# Side-chain recognition between a minibinder and a Knr4/Smi1-like protein

The surface covered by the binder consisted of a short helical stretch and several neighbouring loops of a Knr4/Smi1-like domain-containing protein from Gammaproteobacteria. It presented valine, methionine and aromatic side chains, interspersed with accessible backbone groups and acidic residues.

Target sequence: MDFDAFKELVEKTKNDHPVWFGMESDEIPDEAAVTEAEGKLGAELPADYINFIFEYGGGYFSFSNVFSLEERSDWNLVDLNYKYDAIRNGYVLISENGSGDFYGFKVVNGVCDSKIYFYDHEVETWQDSTHSNLFDYLEKFALSN

The starting design was a 63-residue minibinder with three helices: SEEARRSVYAEASEALAELNKLKKLTRKQKQQLFIELNAGFAAGVPEGEKAVEEFREIIKANQ

Co-folded model of the target and the binder:
């Protein structure tokens, strides 16, 4: 789905299930924070991710999480990607399930693909997740239950 | 009843505000507790009431 459709879905879900949004998000970043993060990662972040964090901040997001650009966040995007050395393997991590698995963008020639990939910690491999973009991923894992 | 459901949701919202303030728990621990609370609501109002009571006991134990 595109970002406008995603925003409508979020508003409907907030109206139907306000308790699902009871955990505070991280702070909305500015454009300088995006530029700094891209420089540190060595990769351009996709428009879907940038649109999401400017609207919703990141951190907690209903039943899921999206790594944020808030300095000192336990879910800071840059910190977690350095911690797990994801860029060396060709990915940028953007969400986790708490069991050691991750979701992320594949990096091709310094630019993130919009498609979501899945890292399975048990087999230590990246796999196709069947989600065409961040918003399809979040519809399933954050806005359904 | 609709009134009973709204009352349980109001109690849950208050408890989540308290969870957000706890410094002893990590964000992953808080997320897991959030998920467990909402699973109780999916089962119905009596199960939601029980889930909120159990959730508040966990919060109290970690203050």
């Amino acid at each position: 789905m595109d970002f406008d459709a995603f925003k409508e879905l979020v508003e409907k879900t907030k109206n139907d299930h306000p308790v699902w949004f009871g955990m505070e998000s991280d702070e909305i970043p500015d454009e300088a924070a995006v530029t700094e993060a891209e420089g540190k990662l060595g990769a351009e972040l996709p428009a879907d991710y940038i649109n999401f964090i400017f609207e919703y901040g990141g951190g907690y997001f209903s039943f899921s999480n999206v790594f944020s650009l808030e300095e000192r966040s336990d879910w800071n995007l840059v910190d977690l990607n350095y911690k797990y050395d994801a860029i060396r393997n060709g990915y940028v991590l953007i969400s986790e399930n708490g069991s050691g698995d991750f979701y992320g963008f594949k990096v091709v020639n310094g630019v993130c693909d919009s498609k979501i990939y899945f890292y399975d910690h048990e087999v230590e491999t990246w796999q196709d997740s069947t989600h065409s973009n961040l918003f399809d991923y979040l519809e399933k894992f954050a806005l359904s239950n | 009843s609709e009134e009973a459901r709204r009352s349980v949701y109001a109690e849950a919202s208050e408890a989540l505000a308290e969870l957000n303030k706890l410094k002893k728990l990590t964000r992953k621990q808080k997320q897991q507790l959030f998920i467990e609370l909402n699973a109780g609501f999916a089962a119905g109002v009596p199960e939601g009431e029980k889930a909120v009571e159990e959730f508040r006991e966990i919060i109290k134990a970690n203050q």

Its first helix lay along target Val19, Gly22 and Met23. Its second met the target's aromatic residues Trp20, Tyr60, Phe63 and Trp75, and reached the acidic Asp26 and Glu96. All structures and binding effects described here were computed rather than measured. Each variant was made from, and compared with, the best design so far, called the incumbent.

## 1. K30M

The mutation K30M, in helix 2, had a negative predicted effect and was dropped. Binder Lys30 had rested against target Met23. Methionine might seem a natural partner for that residue, but the variant could not be placed reliably on the target, so the reason for preferring lysine remained unclear.

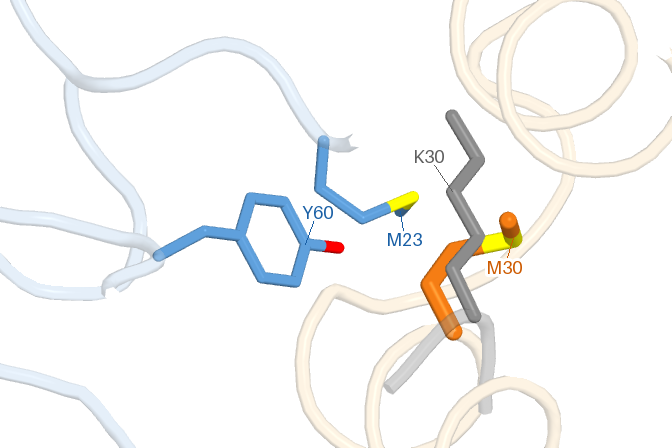
The K30M site, with the old side chain in gray, the new one in orange, and target Met23 and Tyr60 in blue. Here and below, any dashes link polar atoms that lie close in one sampled model; some don't hold up in repeat predictions, and the text doesn't count them.

## 2. K28G

With K28G, the modelled interface was essentially unchanged, and the incumbent stayed. Lys28, in binder helix 2, had formed a salt bridge with target Glu96, whereas glycine made no lasting contact. The ion pair apparently contributed little, as is common when water competes for both charges.

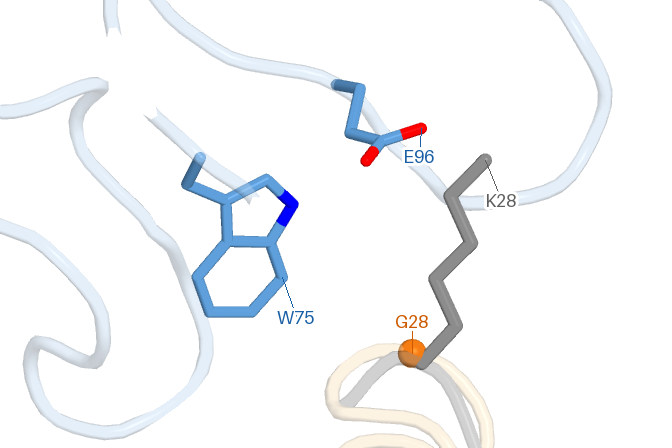
K28G beside target Trp75 and Glu96.

## 3. N38Y

The modelled interface deteriorated with N38Y, which was not kept. Binder Asn38, in helix 2, had lain against target Phe63, and the tyrosine variant had no dependable binding geometry. The larger ring may have been too bulky for this position.

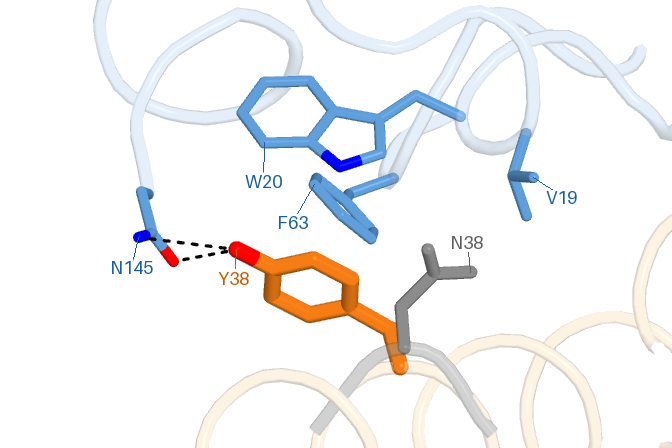
N38Y among target Val19, Trp20, Phe63 and Asn145.

## 4. A15V

A15V was neutral in the prediction and was not carried forward. Neither alanine nor valine at this helix 1 position engaged the target consistently, so the added hydrophobic bulk presumably had no partner.

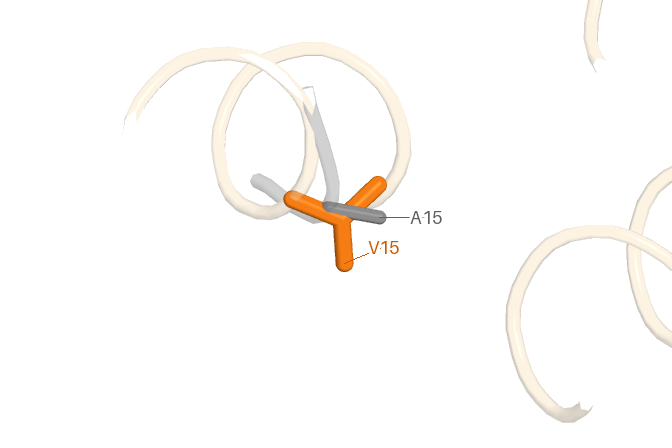
The A15V site, with no target residue near enough to be drawn.

## 5. N20L

For N20L the predicted effect was negative, and asparagine was retained. From helix 1, binder Asn20 had hydrogen-bonded to the backbone of target Gly22 and touched Met23. The variant's placement was uncertain, but a leucine side chain cannot form that bond, which plausibly explained the loss.

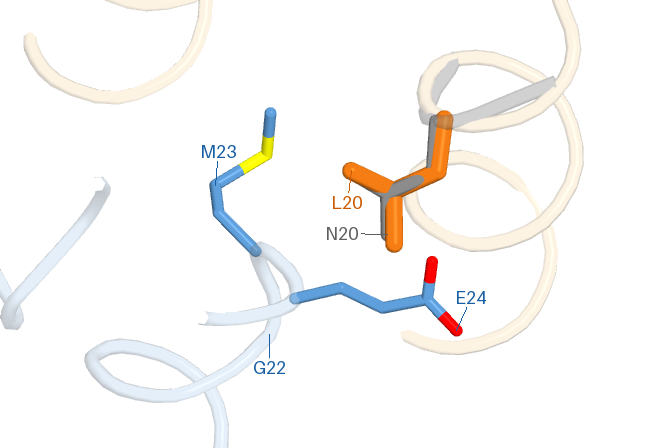
N20L laid onto the earlier design's pose, with target Gly22, Met23 and Glu24.

## 6. F34V

F34V caused the modelled interface to deteriorate, leaving the starting design as incumbent. Binder Phe34, in helix 2, had nestled among target Trp20, Met23, Ser62 and Phe63. No trustworthy pose emerged with valine, which was probably too short to span this largely hydrophobic patch.

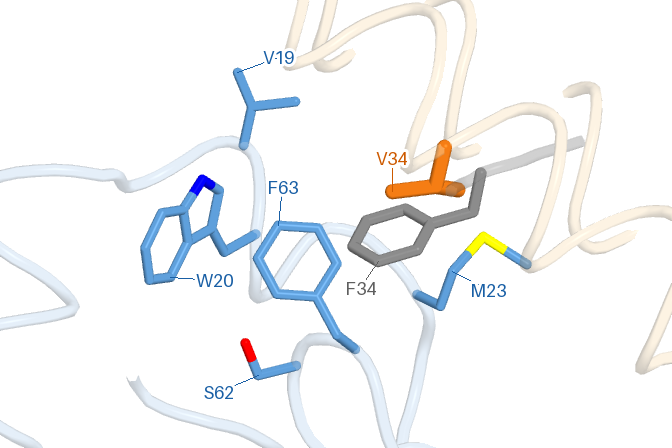
F34V with target Val19, Trp20, Met23, Ser62 and Phe63.

## 7. Y9W

The mutation Y9W made no appreciable predicted difference and was set aside. Tyr9, in binder helix 1, had contacted target Val19, and tryptophan reached Pro18 as well. Covering more of the target's helix brought no evident benefit here.

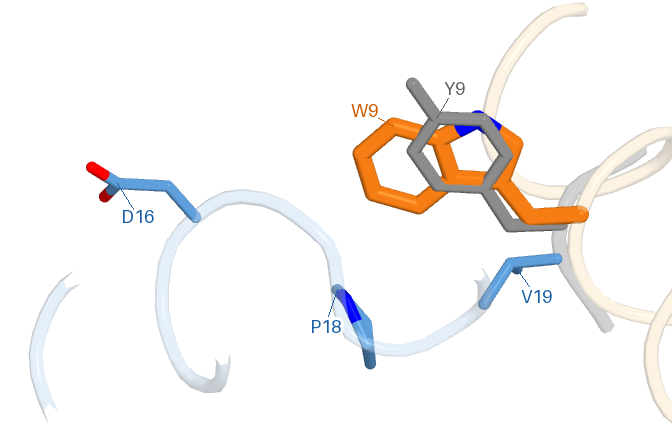
Y9W near target Asp16, Pro18 and Val19.

## 8. R27Q

With R27Q the modelled interface improved, and this variant became the incumbent. Arg27, in binder helix 2, had formed a salt bridge with target Asp26 and a hydrogen bond with Ser73. It had also lain against target Tyr60, Asp74 and Trp75, with its own backbone bonded to Tyr60.

Glutamine exchanged the salt bridge for a hydrogen bond to Asp26 and preserved the other contacts. It also gained hydrogen bonding to target Asp74, both from its own backbone and to that residue's backbone. The smaller side chain may have let the helix fit this loop more closely.

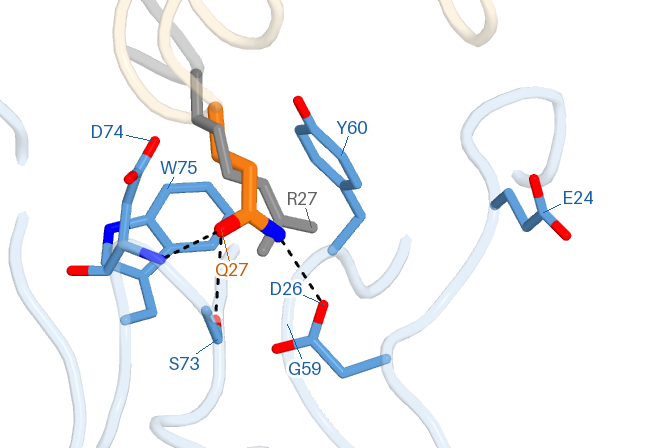
R27Q with target residues including Asp26, Tyr60, Ser73, Asp74 and Trp75.

## 9. Y9T/L16P/L19P

The combination Y9T/L16P/L19P had a strongly negative predicted effect and was rejected. Binder Tyr9, Leu16 and Leu19 had met target Val19, Gly22 and Met23, respectively, and the variant could not be positioned with confidence. Proline lacks the amide hydrogen needed for helical hydrogen bonding, so disruption of helix 1 was a likely cause, although none of these mutations was tested alone.

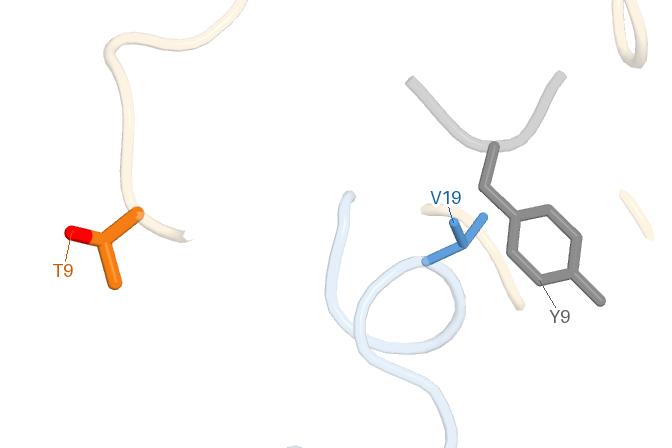
Y9T laid onto the earlier design's pose, beside target Val19.

## 10. S13M

The predicted effect of S13M was positive, and it joined R27Q in the incumbent. Ser13, in binder helix 1, had only grazed target Val19, whereas methionine settled against both Val19 and Gly22. Its long, flexible, nonpolar side chain probably filled space that serine had left open, since glycine allows close approach to the backbone.

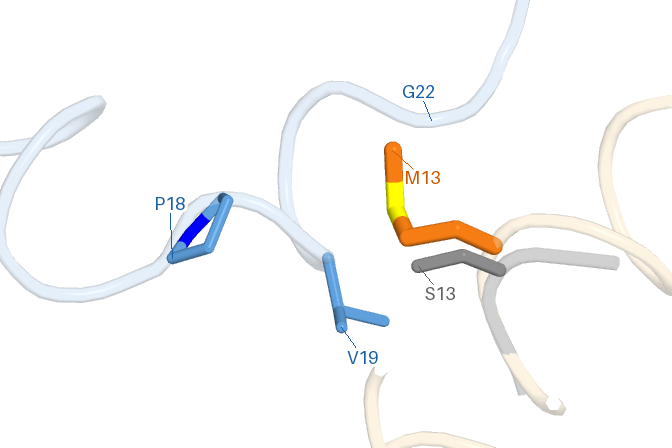
S13M with target Pro18, Val19 and Gly22.

## 11. L19M/K28R/F41A

Under L19M/K28R/F41A the modelled interface deteriorated, and the incumbent stood. The binder adopted a different pose. Its Met19 lacked the contact that leucine had made with target Met23, and its Ala41 lost phenylalanine's marginal contact with target Val19.

Binder Lys28 had engaged target Glu96 and Gly98, but arginine instead lay against Phe63 and hydrogen-bonded to the backbones of Phe141 and Ser144. With the mutations combined and the pose altered, no single change could be blamed.

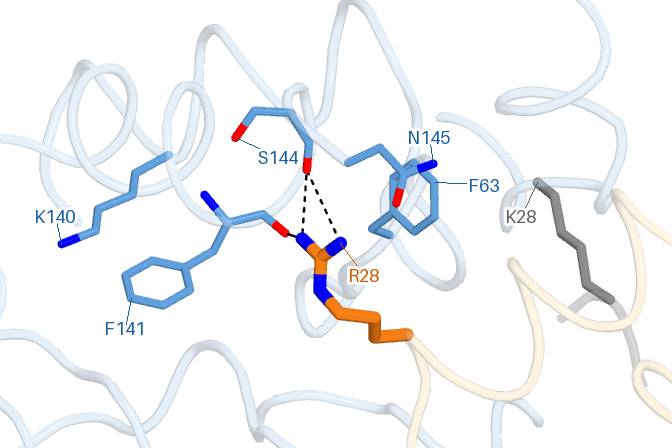
K28R, with the old binder laid onto the new pose, near target Phe63, Lys140, Phe141, Ser144 and Asn145.

## 12. F41L

F41L improved the modelled interface greatly and was carried forward. At this helix 2 position, phenylalanine and leucine alike only brushed target Val19, while binder Ala12 lost its contact with that residue in the variant. These contacts did not explain so large a gain.

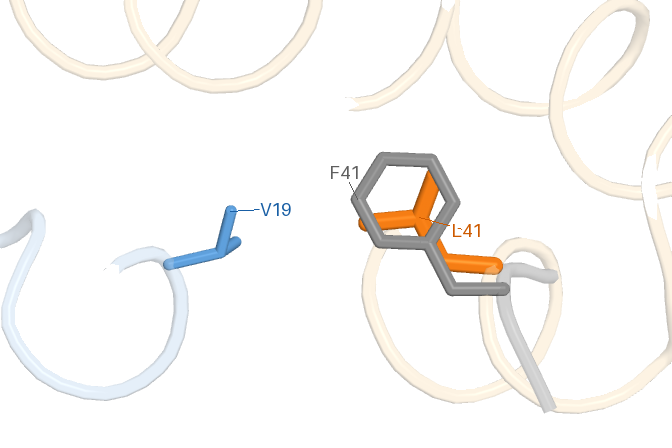
F41L beside target Val19.

## 13. Y9N

Y9N left the modelled interface about as it was, so the incumbent kept tyrosine. Asparagine touched target Val19 as the ring had done. Together with the tryptophan variant, this suggested that binder position 9 tolerated quite different sizes and polarities.

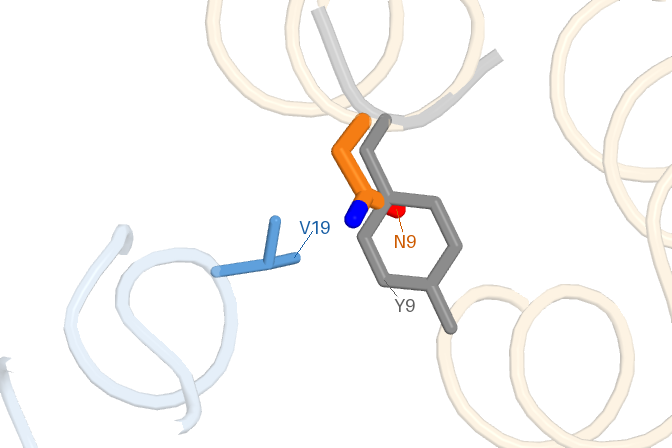
Y9N next to target Val19.

## 14. S7K

The predicted effect of S7K was negligible, and it was not adopted. Neither serine nor lysine at this helix 1 position made persistent contact with the target, so the new charge apparently found no acidic partner there.

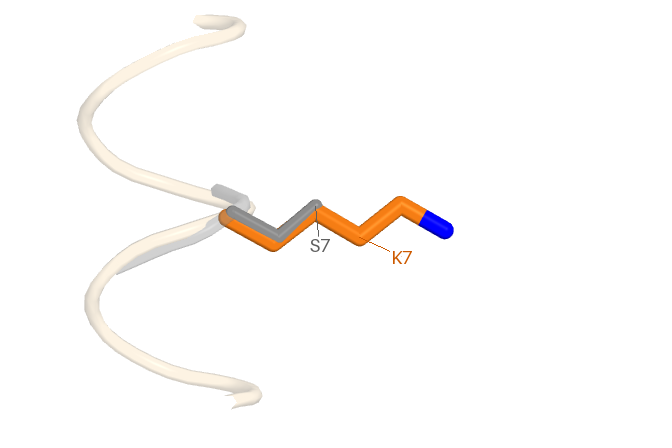
The S7K site, with no target residue within drawing distance.

## 15. Y9N/K28G/F55L

Introduced together, Y9N/K28G/F55L had a positive predicted effect and gave a new incumbent. Binder Asn9 maintained the contact with target Val19. Gly28 gave up lysine's contacts with target Glu96 and Gly98 and only skimmed Trp75. Position 55, in binder helix 3, had no stable target contact before or after.

Elsewhere, binder Leu16 gained packing against target Met23, and binder Leu41 against target Val19. Y9N and K28G had each been neutral alone in earlier incumbents, but F55L was never isolated. The gain might therefore have reflected a subtle resettling of the helices, caused either by F55L or by the combination.

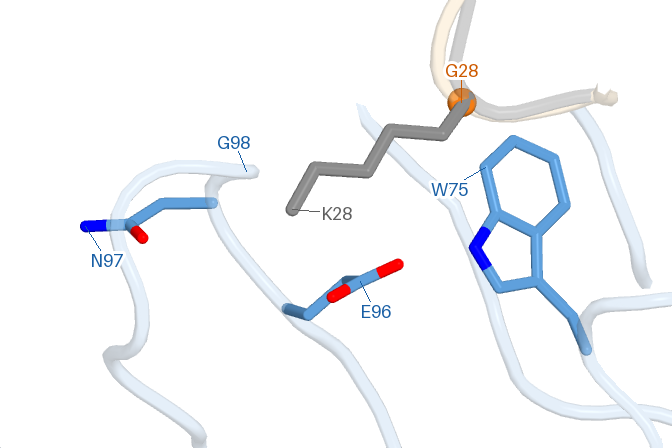
K28G with target Trp75, Glu96, Asn97 and Gly98.

## 16. Q27K

With Q27K the modelled interface held roughly steady, and glutamine was retained. Lysine restored the salt bridge to target Asp26, preserved the packing on Tyr60, Asp74 and Trp75, and still bonded through its backbone to Tyr60 and Asp74. The further hydrogen bonds that glutamine had made to target Ser73 and the Asp74 backbone disappeared, as did a contact between binder Lys30 and target Tyr60.

Positive charge was thus unlikely to have been arginine's drawback. The bond from the binder's backbone to target Asp74, shared by glutamine and lysine but absent with arginine, may have mattered more.

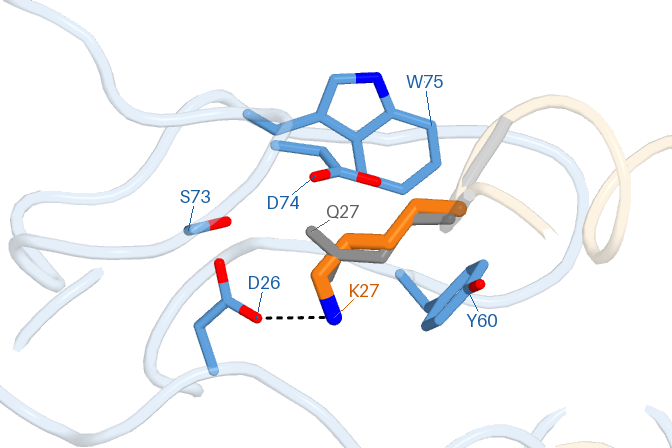
Q27K with target Asp26, Tyr60, Ser73, Asp74 and Trp75.

## The resulting design and the target's preferences

The best design was variant 15, which carried Y9N/S13M/R27Q/K28G/F41L/F55L. Its modelled interface was greatly improved over that of the start.

Final sequence: SEEARRSVNAEAMEALAELNKLKKLTQGQKQQLFIELNAGLAAGVPEGEKAVEELREIIKANQ

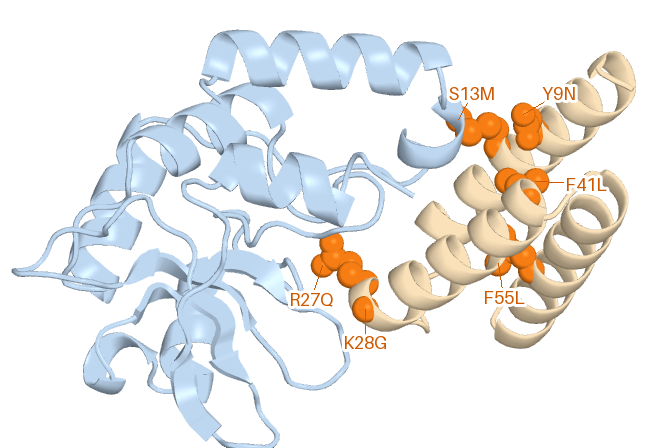
The whole final complex, with the target in pale blue, the binder in pale orange, and side chains differing from the start as orange spheres.

Along helix 1, the predictions favored nonpolar side chains, namely binder Met13, Leu16 and Leu19, over the strip formed by target Val19, Gly22 and Met23. Beside them they favored an amide, binder Asn20, which in the final model bonded to the backbones of target Gly22 and Glu24.

Along helix 2, they favored the ring of Phe34 in the patch around target Trp20 and Phe63, lysine at position 30, a compact Asn38, and especially leucine over phenylalanine at position 41. Glutamine at binder position 27, or about equally lysine, suited the loops bearing target Asp26 and Asp74. Binder Gln31 hydrogen-bonded to target Ser64 and Asn65, but it was never varied.

Binder positions 7, 9, 15 and 28 tolerated the single substitutions tried, and the salt bridge to target Glu96 appeared dispensable. The predictions argued against methionine at position 30, a bulky ring at 38, a small side chain at 34, loss of the amide at 20 and, by inference from a combined variant, prolines within helix 1.